Engineer: The target is a SpoIIAA-like protein from Comamonadaceae: MGFQVDINRFVDYMEVVVSGPSDIKSFVDLVHDIEEDSLSWADRKVLVDLRHVAGQLDATEQVFLGELVAQQLPHLEKVASVVPAEQITRNSEAAARTHGMQLRVFVSHDEAVSWLREGAAA

The starting nanobody, numbered sequentially along its chain, is: QVQLVESGGGLVQAGGSLRLSCAASGSLTAGAIVGWYRQAPGKQRELVAAILNGGIAIYADSVKGRFTLSRDNAKNTVYLQMNSLKPEDTAVYYCNVLSRSRYWGQGTQVTVSS

Predicted starting complex, target first:
Amino acid sequence: MGFQVDINRFVDYMEVVVSGPSDIKSFVDLVHDIEEDSLSWADRKVLVDLRHVAGQLDATEQVFLGELVAQQLPHLEKVASVVPAEQITRNSEAAARTHGMQLRVFVSHDEAVSWLREGAAA
Amino acid sequence: QVQLVESGGGLVQAGGSLRLSCAASGSLTAGAIVGWYRQAPGKQRELVAAILNGGIAIYADSVKGRFTLSRDNAKNTVYLQMNSLKPEDTAVYYCNVLSRSRYWGQGTQVTVSS
């Protein structure tokens, strides 16, 4: 079926915890679901925890995903993804940045949260 | 509002080809994703292929190398070329536009006989 998704609300960001097998279809659906759900969220900062997703998208799919996030989620201020260290790449991050979206990929949940909180006083 | 009209479905023998078209009427934003989904009886609707405004396209693993998505901007139409068709490709194929809302066509039946 697709991803299993749990949404957790924190004081200053939303956390989306994802598990299940990796494929581009599931990621497209996830981005759409986040777009719809995030219209009702008070916070525009999102952490997507992908550490329990099995497998990895290929490079073209990662570029597609980065462009998709930038295209579909421009109302979000920051999106952080957390992935296993052996899976870290910069393809989706670079593609999103080229299209003006603040998307960053981390291997540390704590670093991702710290990044989401940068500039919070502004 | 967007209206989507699919065409090109039909009955074809395994190994054959079909070309689906999705013509959009009304205003499409530059940010729209145009894609094809399919739904076989008793199954959930699944993504087949999608193309972003910049032209990058992706495909479900089950159709990679056999299906090709292309866009004709002058006609505001997206095409799905389906080659080497298999009985498991039998489904209703839906054109989809995803922007702030998701718009669906009425669907076109593709039936691949063994």
């Amino acid at each position: 079926m697709g991803f299993q998704v749990d949404i957790n609300r924190f004081v200053d960001y939303m956390e989306v915890v994802v598990s299940g097998p990796s494929d581009i279809k599931s990621f497209v659906d996830l981005v759409h679901d986040i777009e719809e759900d995030s219209l009702s969220w008070a916070d525009r900062k999102v952490l997507v925890d992908l550490r329990h997703v099995a497998g990895q998208l290929d490079a073209t799919e990662q570029v597609f995903l980065g462009e998709l996030v930038a295209q579909q989620l421009p109302h979000l201020e920051k999106v952080a993804s957390v992935v296993p260290a052996e899976q870290i790449t910069r393809n989706s991050e670079a593609a999103a940045r080229t299209h003006g979206m603040q998307l960053r990929v981390f291997v540390s949940h704590d670093e991702a949260v710290s990044w989401l909180r940068e500039g919070a006083a502004a | 509002q967007v209206q989507l009209v699919e065409s090109g479905g039909g009955l074809v023998q395994a190994g054959g080809s079909l070309r689906l078209s999705c013509a959009a009427s009304g205003s499409l934003t530059a940010g729209a994703i145009v894609g094809w989904y399919r739904q076989a009886p008793g199954k959930q609707r699944e993504l087949v292929a999608a193309i972003l405004n910049g032209g990058i396209a992706i495909y479900a693993d089950s159709v990679k190398g056999r299906f090709t998505l292309s866009r004709d901007n002058a006609k505001n139409t997206v095409y799905l070329q389906m080659n080497s068709l298999k009985p498991e490709d039998t489904a209703v194929y839906y054109c989809n536009v995803l922007s702030r809302s998701r718009y669906w066509g009425q669907g076109t039946q593709v039936t691949v006989s063994s």

Analyst: All the structures and outcomes we discuss are computed, and none is measured.

Engineer: What does A50K do in the binder's CDR2?

Analyst: Its predicted effect is strongly negative. A50 only grazes the target's F64, and with lysine there the model cannot place the binder reliably. A long, charged side chain probably fits poorly so near an aromatic ring. The starting design remains our template, the best so far and the base for further swaps.

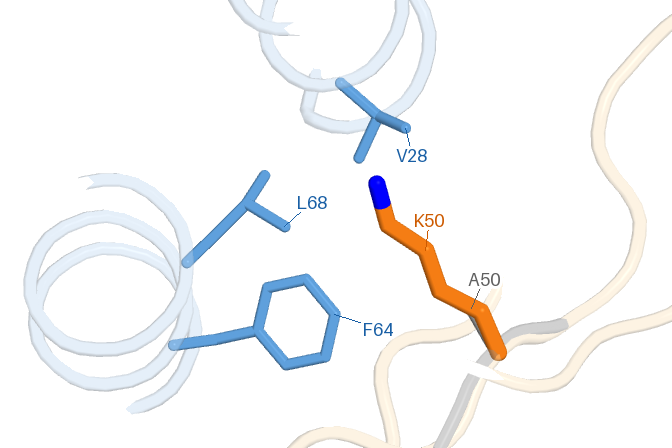
A50K is laid onto the earlier pose, with the old side chain gray, the new one orange and target residues V28, F64 and L68 blue. Dashes in these pictures mark polar contacts in a single prediction; only those that persist from model to model count as bonds in the text.

Engineer: How about I33Q, in CDR1?

Analyst: That design ranks lower, so I33 stays. Isoleucine rests against the target's L68, whereas glutamine lies against its F64. The binder also shifts, and its K64 loses a salt bridge to target D58. A polar amide seems a poorer partner for this hydrophobic patch.

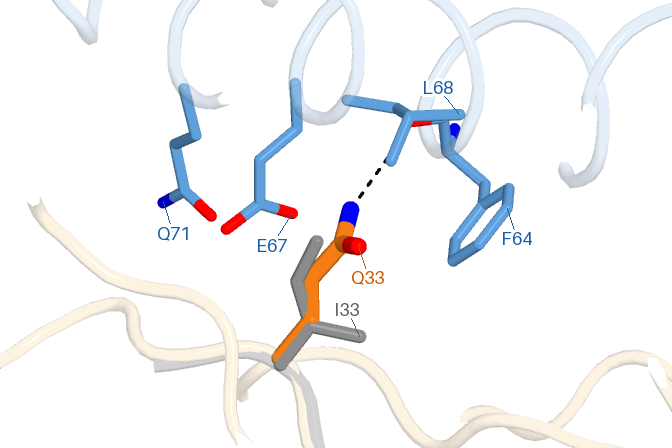
I33Q is shown with target F64, E67, L68 and Q71, the old binder laid onto the new pose.

Engineer: And I33V at the same position?

Analyst: It is predicted to be deleterious too, and is dropped. Valine is still hydrophobic and branched, but it is a carbon shorter. It gives up the packing against target L68 and only brushes target F64 and Q71. Together with glutamine, this suggests that the position needs both reach and a nonpolar tip.

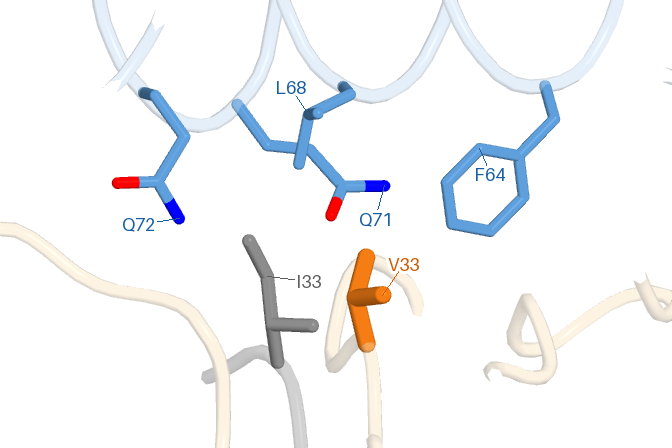
I33V is shown beside target F64, L68, Q71 and Q72.

Engineer: What happens with A50F in CDR2 plus R102K in CDR3?

Analyst: The pair ranks far lower, and neither is kept. In the template, A50 lightly touches target F64, and R102 skims target D29 and H32. The variant has no dependable pose to compare. Crowding at position 50 would fit the lysine result, but I cannot separate these swaps.

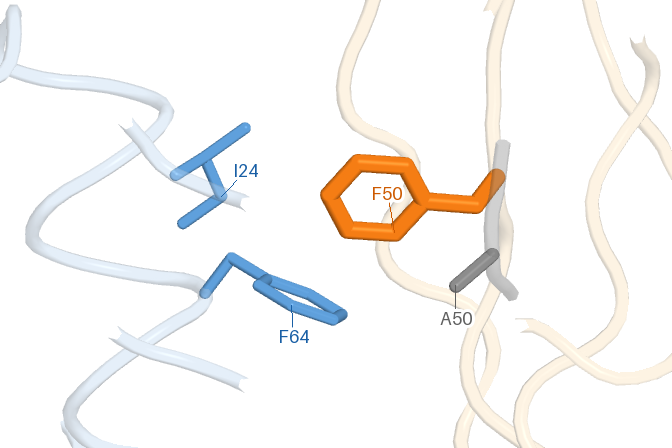
A50F is shown near target I24 and F64.

Engineer: Where does A32V, in CDR1, land?

Analyst: It is predicted to be about neutral. Alanine and valine both make only glancing contact with the target's Q71, so the added methyl groups appear to find little to do. The template keeps A32.

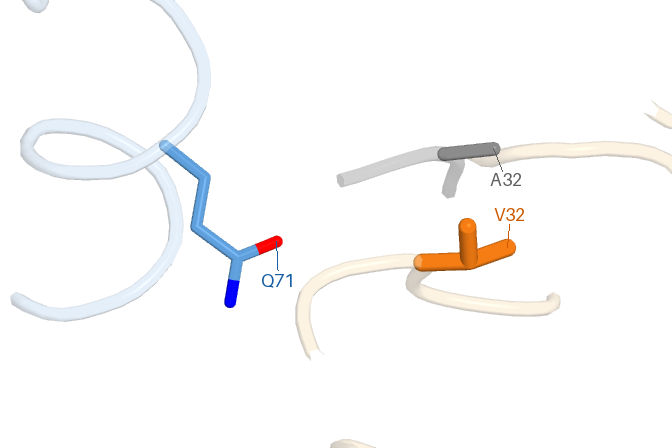
A32V is shown with target Q71.

Engineer: What about its neighbor, with G31T?

Analyst: The predicted effect is positive, and this design becomes the template. The contacts do not explain it: the glycine backbone hydrogen-bonds to target Q71, while threonine hardly touches that residue. Replacing a flexible glycine might steady CDR1, though that is only an inference.

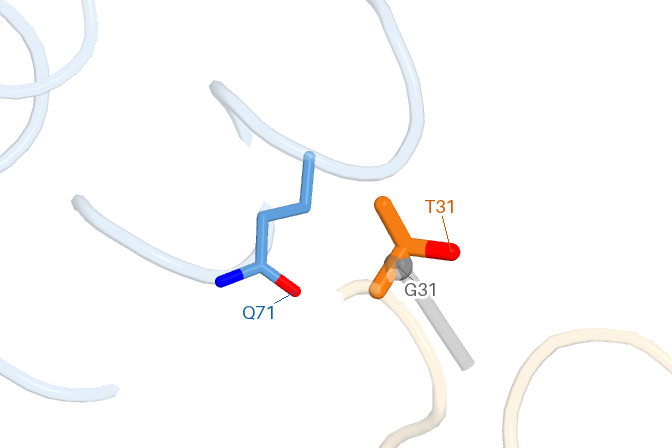
G31T is shown with target Q71.

Engineer: With T31 in place, how does S99P fare in CDR3?

Analyst: By the model, it is less likely to bind. Serine sits loosely by target H32, E35 and Q72. Proline packs against Q72, and the binder's R100 gains packing and a hydrogen bond with target H32. Those gains leave the lower rank unexplained, although proline's rigid backbone may not suit the loop. S99 stays.

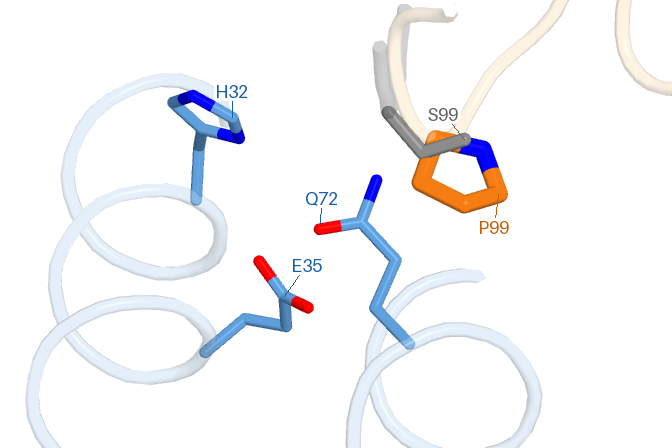
S99P is shown alongside target H32, E35 and Q72.

Engineer: What comes of L52S and N53G together in CDR2?

Analyst: The design ranks higher, and both swaps enter the template. L52 lies against target F64 and E67. Serine keeps the F64 contact and hydrogen-bonds to E67, plausibly a better match for a carboxylate than leucine's hydrocarbon. Position 53 has no lasting target contact before or after, but glycine could help the loop turn. Elsewhere, binder R100 now packs against target L39, and binder D61 is no longer close to the similarly charged target E61. Neither swap can take the credit alone.

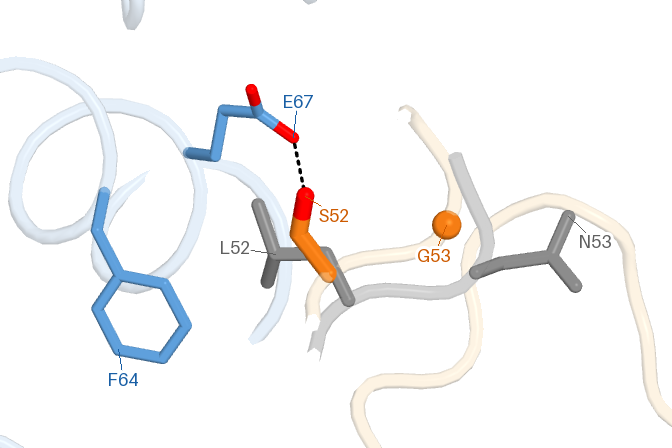
L52S and N53G are shown with target F64 and E67.

Engineer: Back in CDR3, what does S101R do?

Analyst: It is predicted to be beneficial and is carried forward. Serine makes no steady contact, while arginine lies against target H32 and forms a salt bridge with target E36. Its length and positive charge appear to suit this stretch of helix.

Other contacts rearrange as well. The backbone of binder L98 switches its hydrogen bond from target Q72 to H32, and L98 gains packing with target F64. The binder's T31 backbone bonds to target Q71, while its R100 lets go of target E35 and L39.

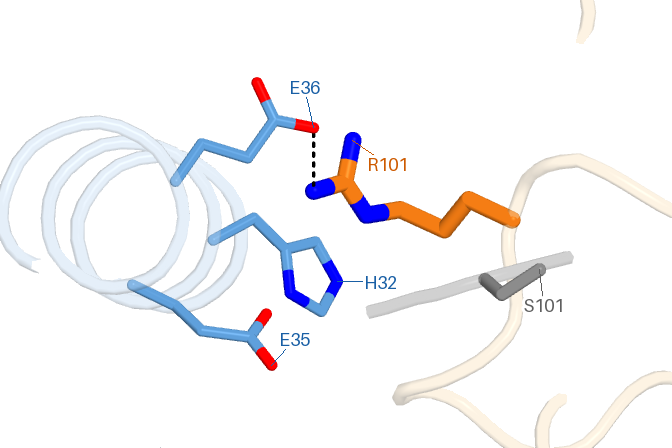
S101R is shown with target H32, E35 and E36, the old binder laid onto the new pose.

Engineer: How does I58L in CDR2, combined with R102N in CDR3, compare with that template?

Analyst: It ranks far lower, leaving the template unchanged. Locally, little explains this: leucine meets target I24, E61 and F64 just as isoleucine does, and neither residue at 102 holds a contact. The losses lie elsewhere. Binder E46 loses its salt bridge to target K25, binder L47 comes off target V28, and binder T31 loses its backbone bond to target Q71. This design alone cannot tell us which swap is responsible.

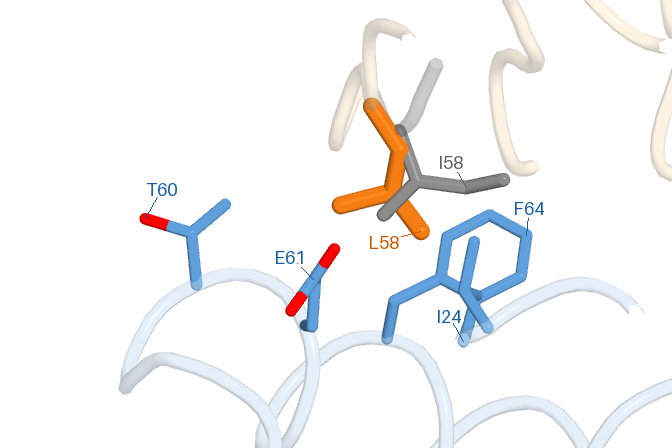
I58L is shown among target I24, T60, E61 and F64.

Engineer: What is the prediction for Y59P, also in CDR2?

Analyst: Strongly deleterious, so Y59 is retained. Tyrosine only brushes target I24 and E61, and proline has no steady contact. Binder I33 gains a backbone hydrogen bond to target Q71, and binder I58 reaches target T60. However, the binder's E46, L47 and S99 lose their contacts with target K25, V28 and Q72, respectively. Proline lacks a backbone NH and may distort the strand that positions its neighbors.

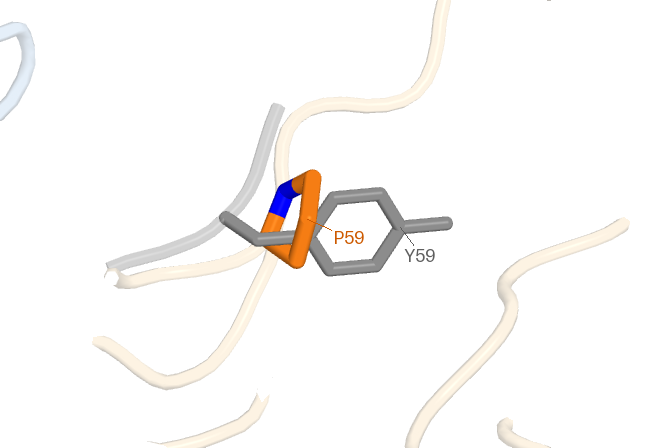
Y59P is shown with no target residue near enough to draw.

Engineer: What does S99P do now that the template carries S52, G53 and R101?

Analyst: The predicted effect is again negative, and serine stays. Either residue packs against target Q72, but with proline the adjacent binder L98 loses its packing with target V28 and F64 and its backbone bond to target H32. An unfavorable constraint on CDR3 would fit the result on both templates.

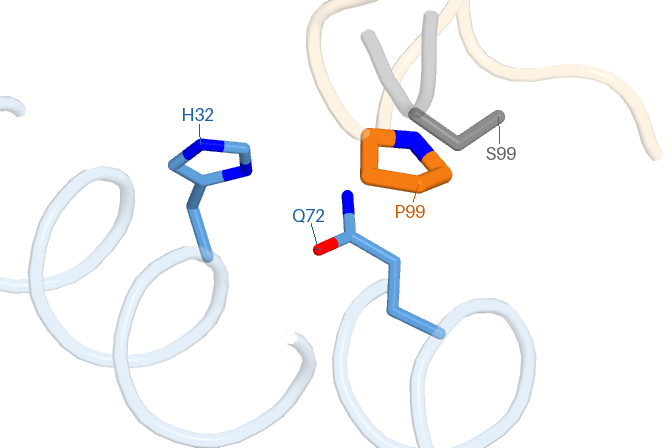
S99P is shown beside target H32 and Q72.

Engineer: And I58L by itself?

Analyst: The model finds it much less likely to bind, so it is set aside. Isoleucine nestles against target I24, E61 and F64, whereas the leucine design has no trustworthy pose. This swap is therefore enough for a large drop without R102N. The side chains are isomers that branch at different carbons, which suggests that shape matters here beyond hydrophobicity.

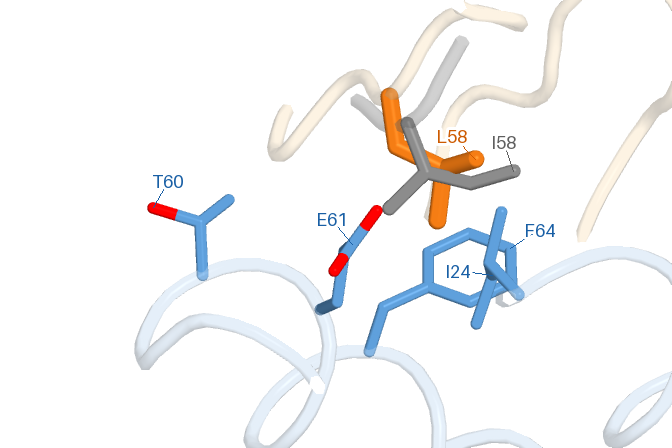
I58L is shown with target I24, T60, E61 and F64.

Engineer: What if I58L and S99P come together?

Analyst: That design ranks far below the template, which stands. The model cannot settle on a placement, so I cannot say what becomes of the packing of I58 against target I24, E61 and F64, or of S99 against target Q72. Each swap is unfavorable alone, and there is no sign of rescue.

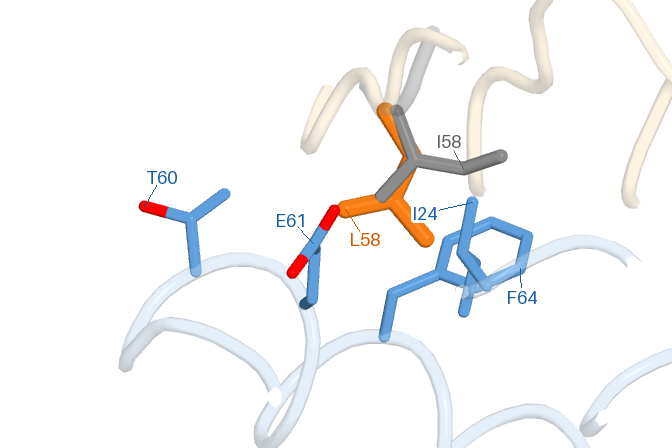
I58L, from the pair with S99P, is shown near target I24, T60, E61 and F64.

Engineer: How about A32R in CDR1 alongside I58L?

Analyst: The predicted effect is strongly negative, and neither is adopted. Arginine, like alanine, only grazes target Q71. Leucine keeps target I24 and F64 but loses E61, and binder K64 loses its salt bridge to that same glutamate. Binder L98 gives up packing with target V28 and its backbone bond to target H32, although binder I33 gains a backbone bond to target Q71. I58L could account for the drop, so the effect of A32R is unclear.

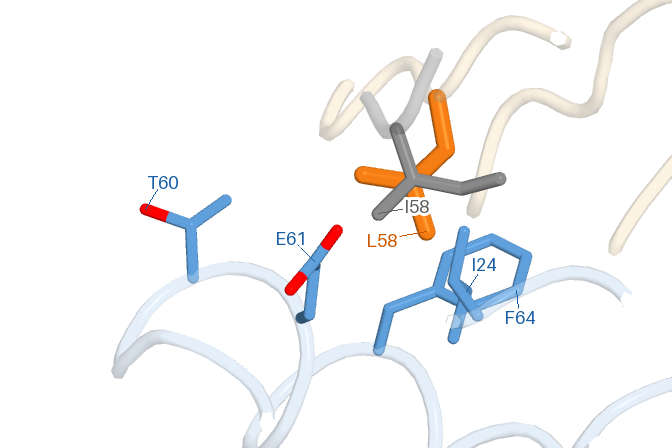
I58L, from the pair with A32R, is shown near target I24, T60, E61 and F64.

Engineer: What does S52Y do in CDR2?

Analyst: It is predicted to be highly deleterious, and S52 stays. Serine fits against target F64 while hydrogen-bonding to target E67, and the tyrosine design yields no reliable pose. Tyrosine also has a hydroxyl, but carries it on a large ring that probably does not fit. A preference for a small residue would agree with the earlier result for replacing leucine.

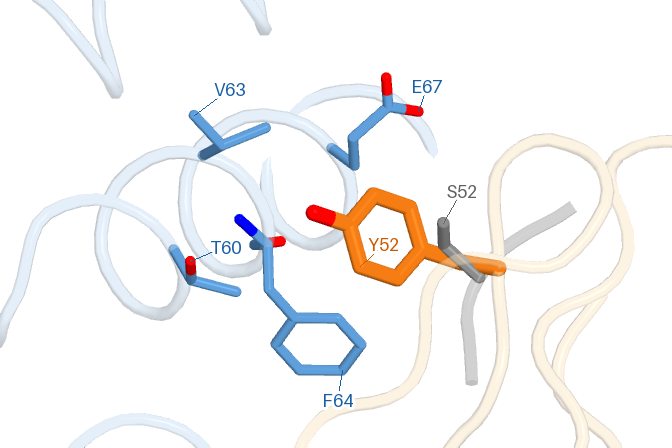
S52Y is shown with target T60, V63, F64 and E67.

Engineer: Which design is best overall?

Analyst: The one carrying G31T, L52S, N53G and S101R. It ranks far higher than the start, and its predicted interface is moderately confident. Its sequence is: QVQLVESGGGLVQAGGSLRLSCAASGSLTATAIVGWYRQAPGKQRELVAAISGGGIAIYADSVKGRFTLSRDNAKNTVYLQMNSLKPEDTAVYYCNVLSRRRYWGQGTQVTVSS

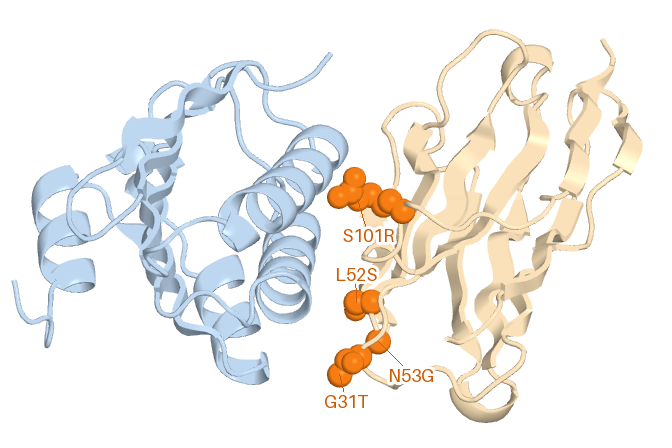
The whole final complex is shown with the target pale blue, the binder pale orange and the side chains that differ from the start as orange spheres.

Engineer: So what does this target want from a binder?

Analyst: The predictions favor closely fitted, mostly nonpolar packing around the target's helical F64, supplied by binder I33, A50, S52, I56, I58 and L98. Binder I33 also reaches target L68 and Q71, I58 reaches target I24 and E61, and binder L47 and L98 cover target V28. Among the residues tried, isoleucine is preferred at 33 and 58, and little alanine at 50.

Around that patch, they favor complementary polar groups: a small hydrogen-bonding residue at 52 for target E67, together with glycine at 53, and a long, positive side chain at 101 for target H32 and E36. The binder's framework E46 and K64 pair with target K25 and E61. Threonine is preferred to glycine at 31, where the backbone meets target Q71.

They argue against bulk at 50 or 52, a shorter or polar side chain at 33, proline at 59 or 99, and even the seemingly mild change to leucine at 58.